Client: The target is dual-action ribosomal maturation protein DarP from Histophilus somni.

Target sequence: MAKRKEEVFNWEDEEQEEIIWVSKSEIKRDAEALKKLGEKLVNLTKTNLDKIPLDTGLRDAVELAQRLQKEALRRQIQYIGKLLRAIDPEPIQEALNKIENKHQQQQAKLHKLELLRDELVQKGNSAFTELLIQYPHADRQHLHNLIRSAQKEREQNKPPKSYREIFQYLKDLILED

Starting binder: PISPEDVRGLTASERALLIRLMLEEMSPEERRQHLELFAGMVQEFVGTDDPALPELKEAFRRFLRRAAQ

Structure prediction before any mutation:
Amino acid sequence: MAKRKEEVFNWEDEEQEEIIWVSKSEIKRDAEALKKLGEKLVNLTKTNLDKIPLDTGLRDAVELAQRLQKEALRRQIQYIGKLLRAIDPEPIQEALNKIENKHQQQQAKLHKLELLRDELVQKGNSAFTELLIQYPHADRQHLHNLIRSAQKEREQNKPPKSYREIFQYLKDLILED
Amino acid sequence: PISPEDVRGLTASERALLIRLMLEEMSPEERRQHLELFAGMVQEFVGTDDPALPELKEAFRRFLRRAAQ
């Protein structure tokens, strides 16, 4: 009746660390936010990363991450998040916000130009007339020729050369500032 | 686990940094799982005149000692 069998020696982590908690929910949100901050830093160009106030250790860690892939990258991002928890991230966040706000404003402006180009090509004269009222110094004949050429490219299923040139012309005309 | 593809192309300096960071972030089991990968990362530079090779070797020696514990 007494039967002994070999036990599978499976035991969990015996190590305990002193952890200062406020709550699991608060710790999780803070860690996720700093991980996302780290991801944004890793995705910056060199020029933009140079604008961020990083100490040497943190800068080295971010630059290493930019050279890693897949699992190594994921671990490095977690490590960067850990470093960010040990410092005041606010100056870093403020600098990143400036970069992101400029980027978002530029993307919104570029998207509006894309919509305007499509309207010029699709609707023709009415959209063209409205544009010339708003920008009376525009080269009317040049733009008109581009629009006609872009319509012909679409009808003939040709590469959209004039279509792309309209965007560049509008960009120079409207966003010169 | 980290694979050779994940770290392909790193300089000796970057490899030394990676190994030092992983020493502190990996569990003992994870360290043992990555010994062959990191040894290979060092071996690719053995025999070269890269000025960071001594640093890379030292980073791996420290990692190896901790993985053996």

Consultant: All structures and binding effects here are predictions, not measurements.

Client: The first round is p.Ile2Ser. In the starting binder, this loop isoleucine rests against the target's Glu71, Ala72 and Arg75. What happens?

Consultant: The variant is a far poorer predicted binder, with no reliable placement on the target. Serine is small and polar, so it probably cannot replace the hydrocarbon surface that isoleucine lays against this helix. The starting design remains the template, meaning the best design so far, on which each new mutation is made.

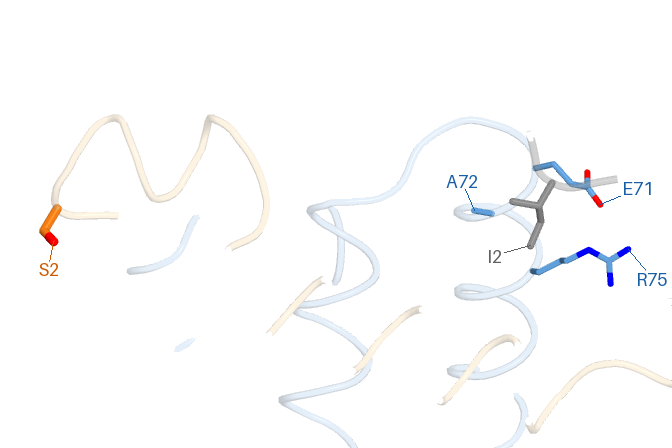
Binder p.Ile2Ser is overlaid on the template's pose, with the old side chain gray, the new one orange, and target Glu71, Ala72 and Arg75 blue. Dashes in these pictures mark polar contacts in a single prediction; some don't hold up in repeat predictions, and the text doesn't count them.

Client: What about p.Asp6Tyr? The binder's loop aspartate touches target Gln69, Lys70 and Glu71. It shares a backbone-to-backbone hydrogen bond with Gln69 and also hydrogen-bonds to the backbone of target Glu71 and Ala72.

Consultant: That gives a much poorer predicted binder, whose position is uncertain. A short carboxylate is well suited to accepting hydrogen bonds from the exposed backbone amides at the start of a helix. A bulky tyrosine ring is unlikely to reproduce that arrangement.

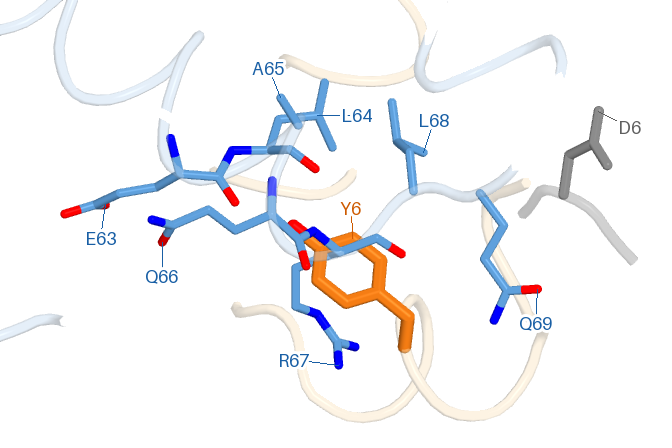
Binder p.Asp6Tyr is overlaid on the template's pose beside the target stretch from Glu63 to Gln69.

Client: In the binder's first helix, Leu17 lies against target Asp60 and Leu64. How does p.Leu17Ile fare?

Consultant: It is a poorer predicted binder, and no dependable complex emerges. Isoleucine has the same size and a similar oily character, but it branches closer to the backbone, which may spoil the fit against target Leu64.

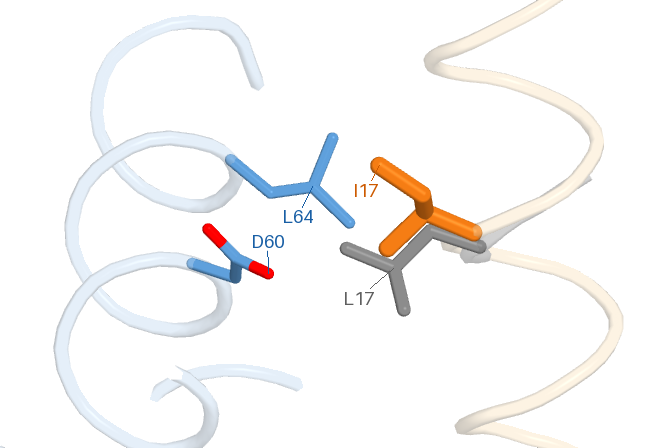
Binder p.Leu17Ile is shown with target Asp60 and Leu64.

Client: The next round is p.Ser27Thr, in the loop between the binder's helices. The serine has no consistent contact with the target.

Consultant: This is a better predicted binder, and it becomes the template. Threonine makes no lasting target contact either, and the salt bridge from binder Glu25 to target Lys82 disappears. The contacts do not explain the gain.

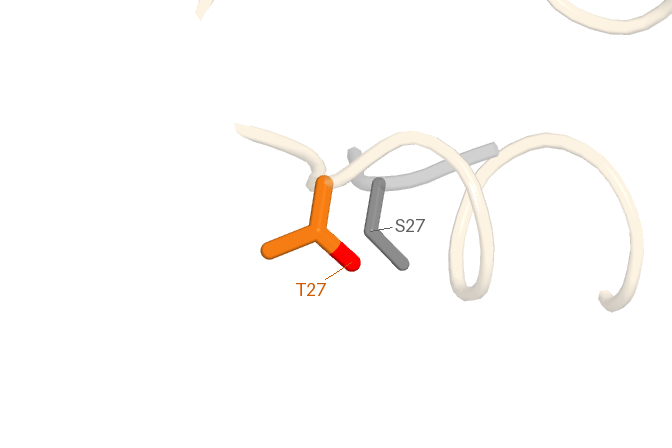
Binder p.Ser27Thr is shown with no target residue near enough to draw.

Client: With Thr27 carried forward, what does p.Ile2Leu do? Binder Ile2 still meets target Glu71, Ala72 and Arg75.

Consultant: It yields a far poorer predicted binder that cannot be placed with confidence. Since leucine is also hydrophobic and equal in size, the shape of the side chain seems to matter here.

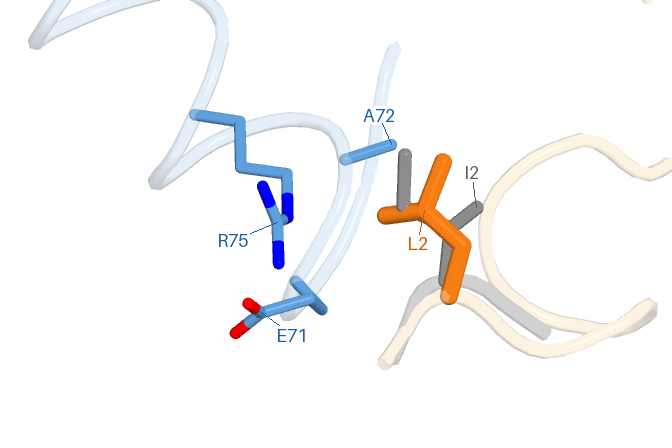
Binder p.Ile2Leu appears beside target Glu71, Ala72 and Arg75.

Client: And p.Ile2Val, replacing the same isoleucine against the same target residues?

Consultant: The result is a much poorer predicted binder. Valine still touches target Glu71 and Ala72 but misses Arg75. Elsewhere, binder Asp6 loses its hydrogen bond to the target's Ala72 backbone, while binder Glu25 regains its salt bridge with target Lys82. Valine branches like isoleucine but is a carbon shorter, so it may seat this loop less well.

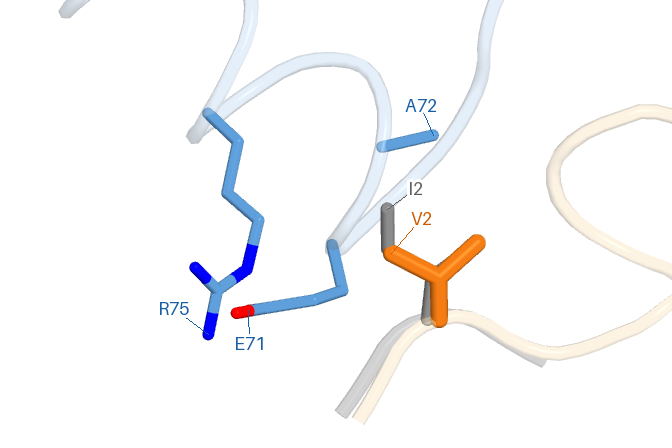
Binder p.Ile2Val is shown with target Glu71, Ala72 and Arg75.

Client: What comes of p.Leu17Gly, where the binder's leucine contacts target Asp60 and Leu64?

Consultant: A far poorer predicted binder comes out, without a trustworthy bound arrangement. Glycine removes the side chain altogether and tends to destabilize helices, and either effect could contribute.

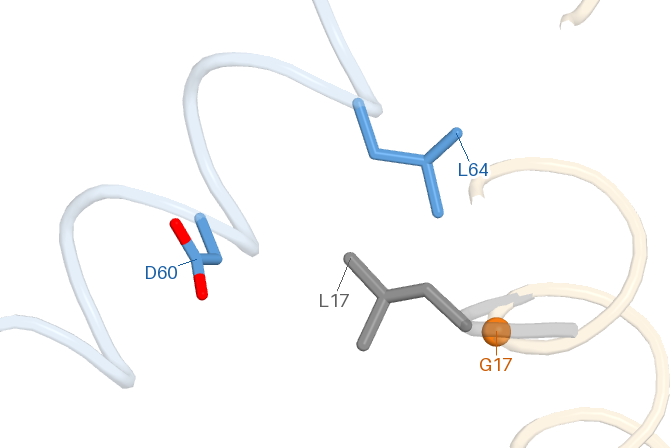
Binder p.Leu17Gly appears beside target Asp60 and Leu64.

Client: Next is p.Asp6Val. In this template, binder Asp6 touches target Gln69 and hydrogen-bonds to the target backbone at Gln69, Glu71 and Ala72.

Consultant: Valine makes this a much poorer predicted binder, and its docking is unresolved. It is close to aspartate in size, but its side chain cannot accept hydrogen bonds. Taken with the tyrosine result, that suggests the site needs a compact polar group.

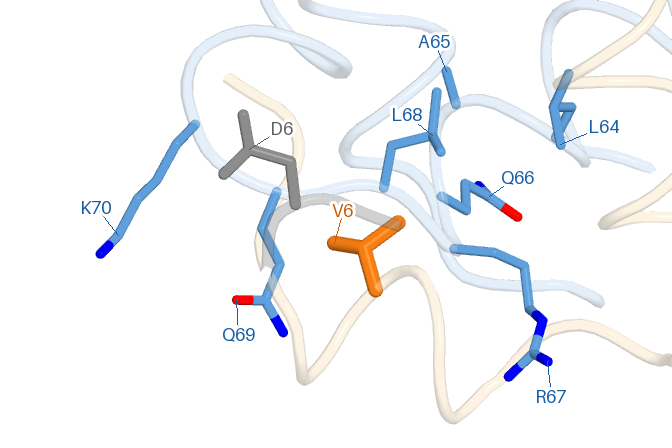
Binder p.Asp6Val is superimposed on the template's pose near the target stretch from Leu64 to Lys70.

Client: How about p.Leu17Val, again at the binder leucine that leans on target Asp60 and Leu64?

Consultant: It is a far poorer predicted binder, with no clear position on the target. Valine is shorter than leucine and less comfortable in a helix. Leucine's reach and its helical preference may both count.

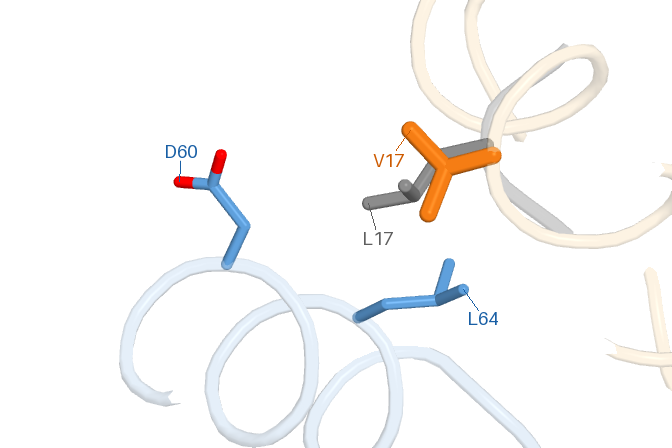
Binder p.Leu17Val is shown with target Asp60 and Leu64.

Client: The binder's loop residue Val7 only grazes target Leu68 and Ala72. What does p.Val7Lys do?

Consultant: It produces a much poorer predicted binder, and the modelled complex is unreliable. Those target neighbours are nonpolar, so a long, charged lysine may be hard to accommodate. Light contact does not mean that a position accepts any side chain.

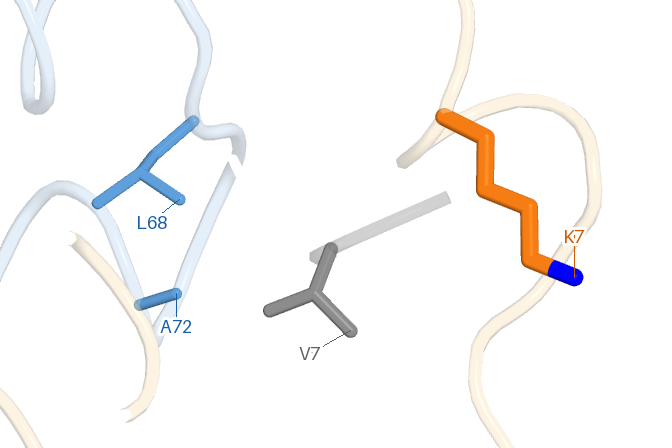
Binder p.Val7Lys is overlaid on the template's pose beside target Leu68 and Ala72.

Client: This round applies p.Ile2Ser to the Thr27 template, where binder Ile2 sits against target Glu71, Ala72 and Arg75. What is the outcome?

Consultant: Once more it is a far poorer predicted binder with no settled placement. Thr27 does not appear to relieve the need for isoleucine's nonpolar bulk and shape.

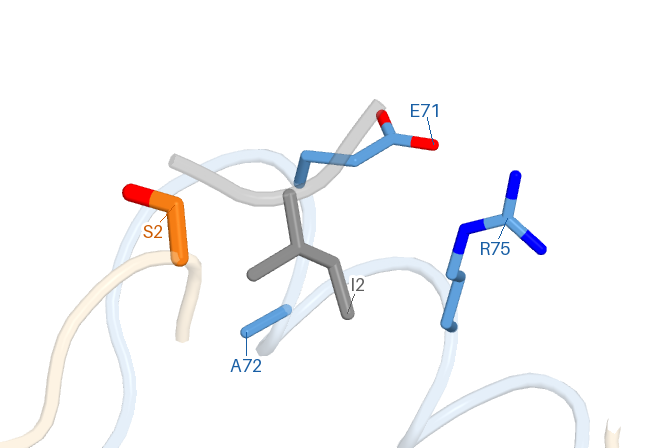
Binder p.Ile2Ser is superimposed on the template's pose with target Glu71, Ala72 and Arg75.

Client: Next is p.Met26Phe, in the loop between the binder's helices. The methionine just brushes target Arg75.

Consultant: That makes a better predicted binder, so Phe26 joins Thr27 in the template. Phenylalanine settles against target Arg75, which binder Ile2 no longer contacts, and binder Glu25 recovers its salt bridge to target Lys82. A flat aromatic ring is a good partner for arginine's long side chain and planar charged group, which plausibly accounts for the gain.

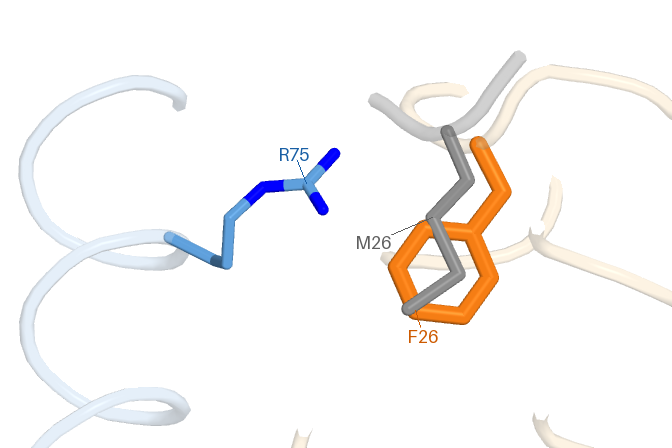
Binder p.Met26Phe appears beside target Arg75.

Client: On that template, how does p.Leu17Ile fare? Binder Leu17 still touches target Asp60 and Leu64.

Consultant: Here it is a far poorer predicted binder. Isoleucine keeps the contact with target Leu64 but loses Asp60. This supports the idea that leucine's shape spans the patch in a way that isoleucine, valine and glycine do not.

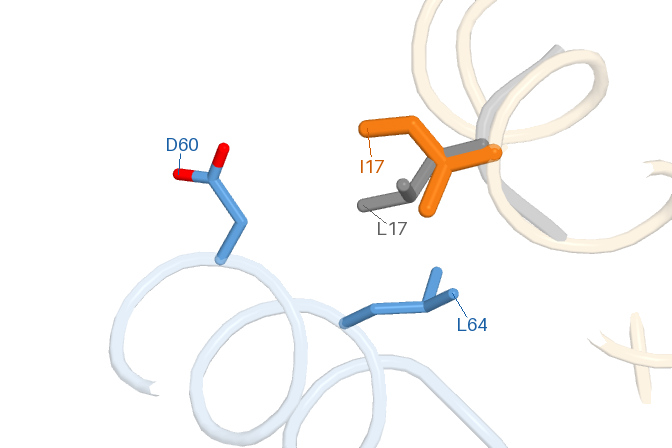
Binder p.Leu17Ile is drawn alongside target Asp60 and Leu64.

Client: Its neighbour in the binder's first helix, Leu18, nestles against target Leu64 and Leu68. What about p.Leu18Gln?

Consultant: The variant is a much poorer predicted binder and has no convincing bound position. Glutamine probably brings a polar amide into a cluster of leucines, where it would give up water without finding good hydrogen-bond partners.

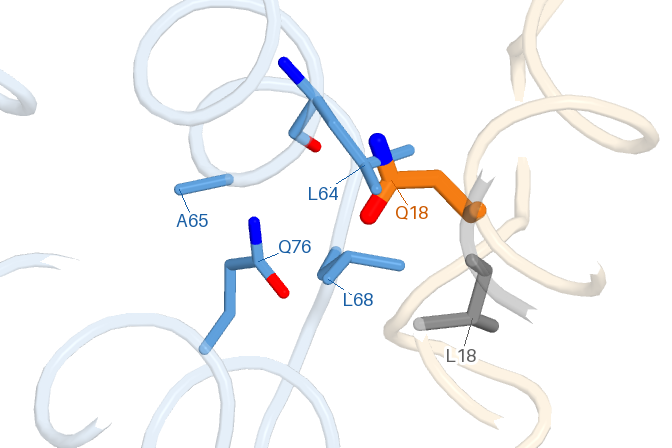
Binder p.Leu18Gln is overlaid on the template's pose among target Leu64, Ala65, Leu68 and Gln76.

Client: What happens with p.Glu5Leu? This glutamate in the binder's opening loop has only marginal contact with target Gln69.

Consultant: Leucine gives a far poorer predicted binder, with its placement left uncertain. So faint a contact does not explain so large a loss. The loop may prefer a water-friendly residue here, but that is conjecture.

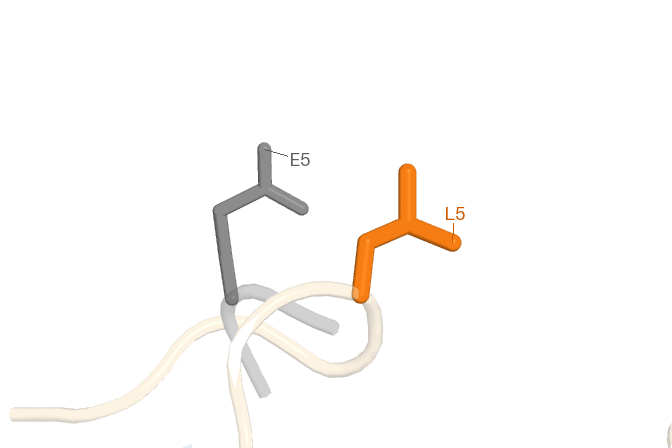
Binder p.Glu5Leu is overlaid on the template's pose, with no target residue close enough to draw.

Client: Next is p.Leu21His, in the binder's first helix, where the leucine rests on target Tyr79.

Consultant: It is a better predicted binder and becomes the template. Histidine keeps target Tyr79, adds contacts with Ala61 and Gln76, and hydrogen-bonds to Gln76. Binder Glu24 now touches target Tyr79 and makes a backbone hydrogen bond to Lys82, while binder Glu25 switches its salt bridge from target Lys82 to Arg75. A ring that can both pack and hydrogen-bond seems to suit this partly polar site, though the neighbouring shifts may also help.

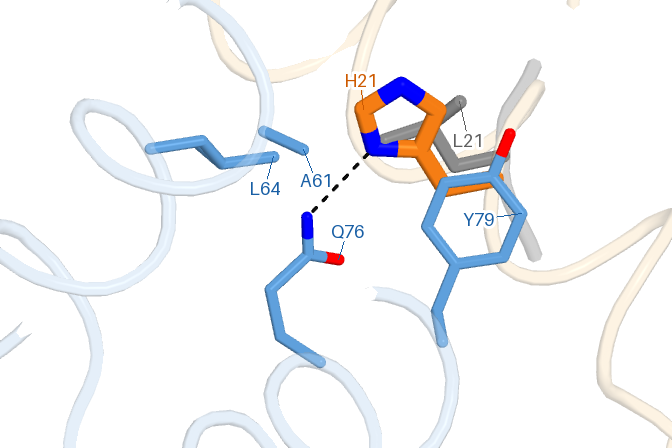
Binder p.Leu21His is shown with target Ala61, Leu64, Gln76 and Tyr79.

Client: Which design is best overall?

Consultant: The one carrying p.Leu21His/p.Met26Phe/p.Ser27Thr. It is a far better predicted binder than the starting design, and its interface is modelled with confidence.

Final binder: PISPEDVRGLTASERALLIRHMLEEFTPEERRQHLELFAGMVQEFVGTDDPALPELKEAFRRFLRRAAQ

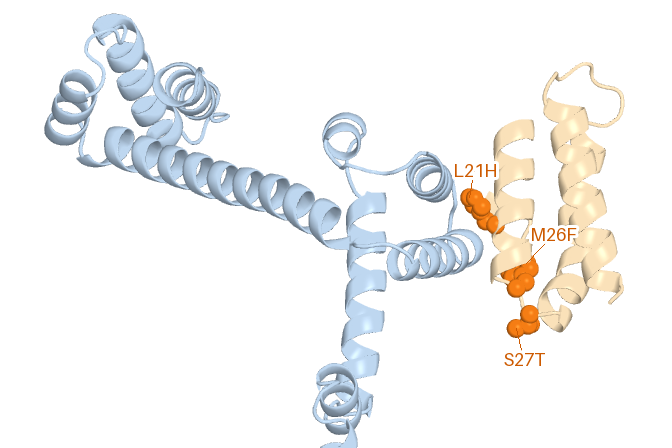
The whole final complex has the target in pale blue, the binder in pale orange, and the side chains of p.Leu21His/p.Met26Phe/p.Ser27Thr as orange spheres.

Client: So what does this target want from a binder?

Consultant: The predictions favor a closely fitted opening loop, with binder Ile2 against target Glu71 and Ala72 and binder Asp6 hydrogen-bonding to their backbone. They also favor leucines over the target's nonpolar Leu64 and Leu68 patch, supplied by binder Leu10, Leu17 and Leu18. Further along, they prefer a hydrogen-bonding ring at binder position 21, near target Gln76 and Tyr79, and an aromatic ring at position 26 against target Arg75. Threonine is favored at binder position 27 for reasons the contacts leave open.

Polar contacts complete the modelled interface. Target Arg67 forms a salt bridge with binder Glu14 and a hydrogen bond with the backbone of binder Gly9, while target Arg75 pairs with binder Glu25 and Glu30. These binder positions, like Leu10, are not varied in any round, so their importance is inferred from the structure alone.

In the binder, the predictions argue against shrinking or reshaping Ile2 and Leu17, even with close chemical relatives, and against trading Asp6 for an aromatic or nonpolar residue. They also disfavor glutamine at 18, lysine at 7 and leucine at 5, even though the original residues at those last two positions hardly reach the target.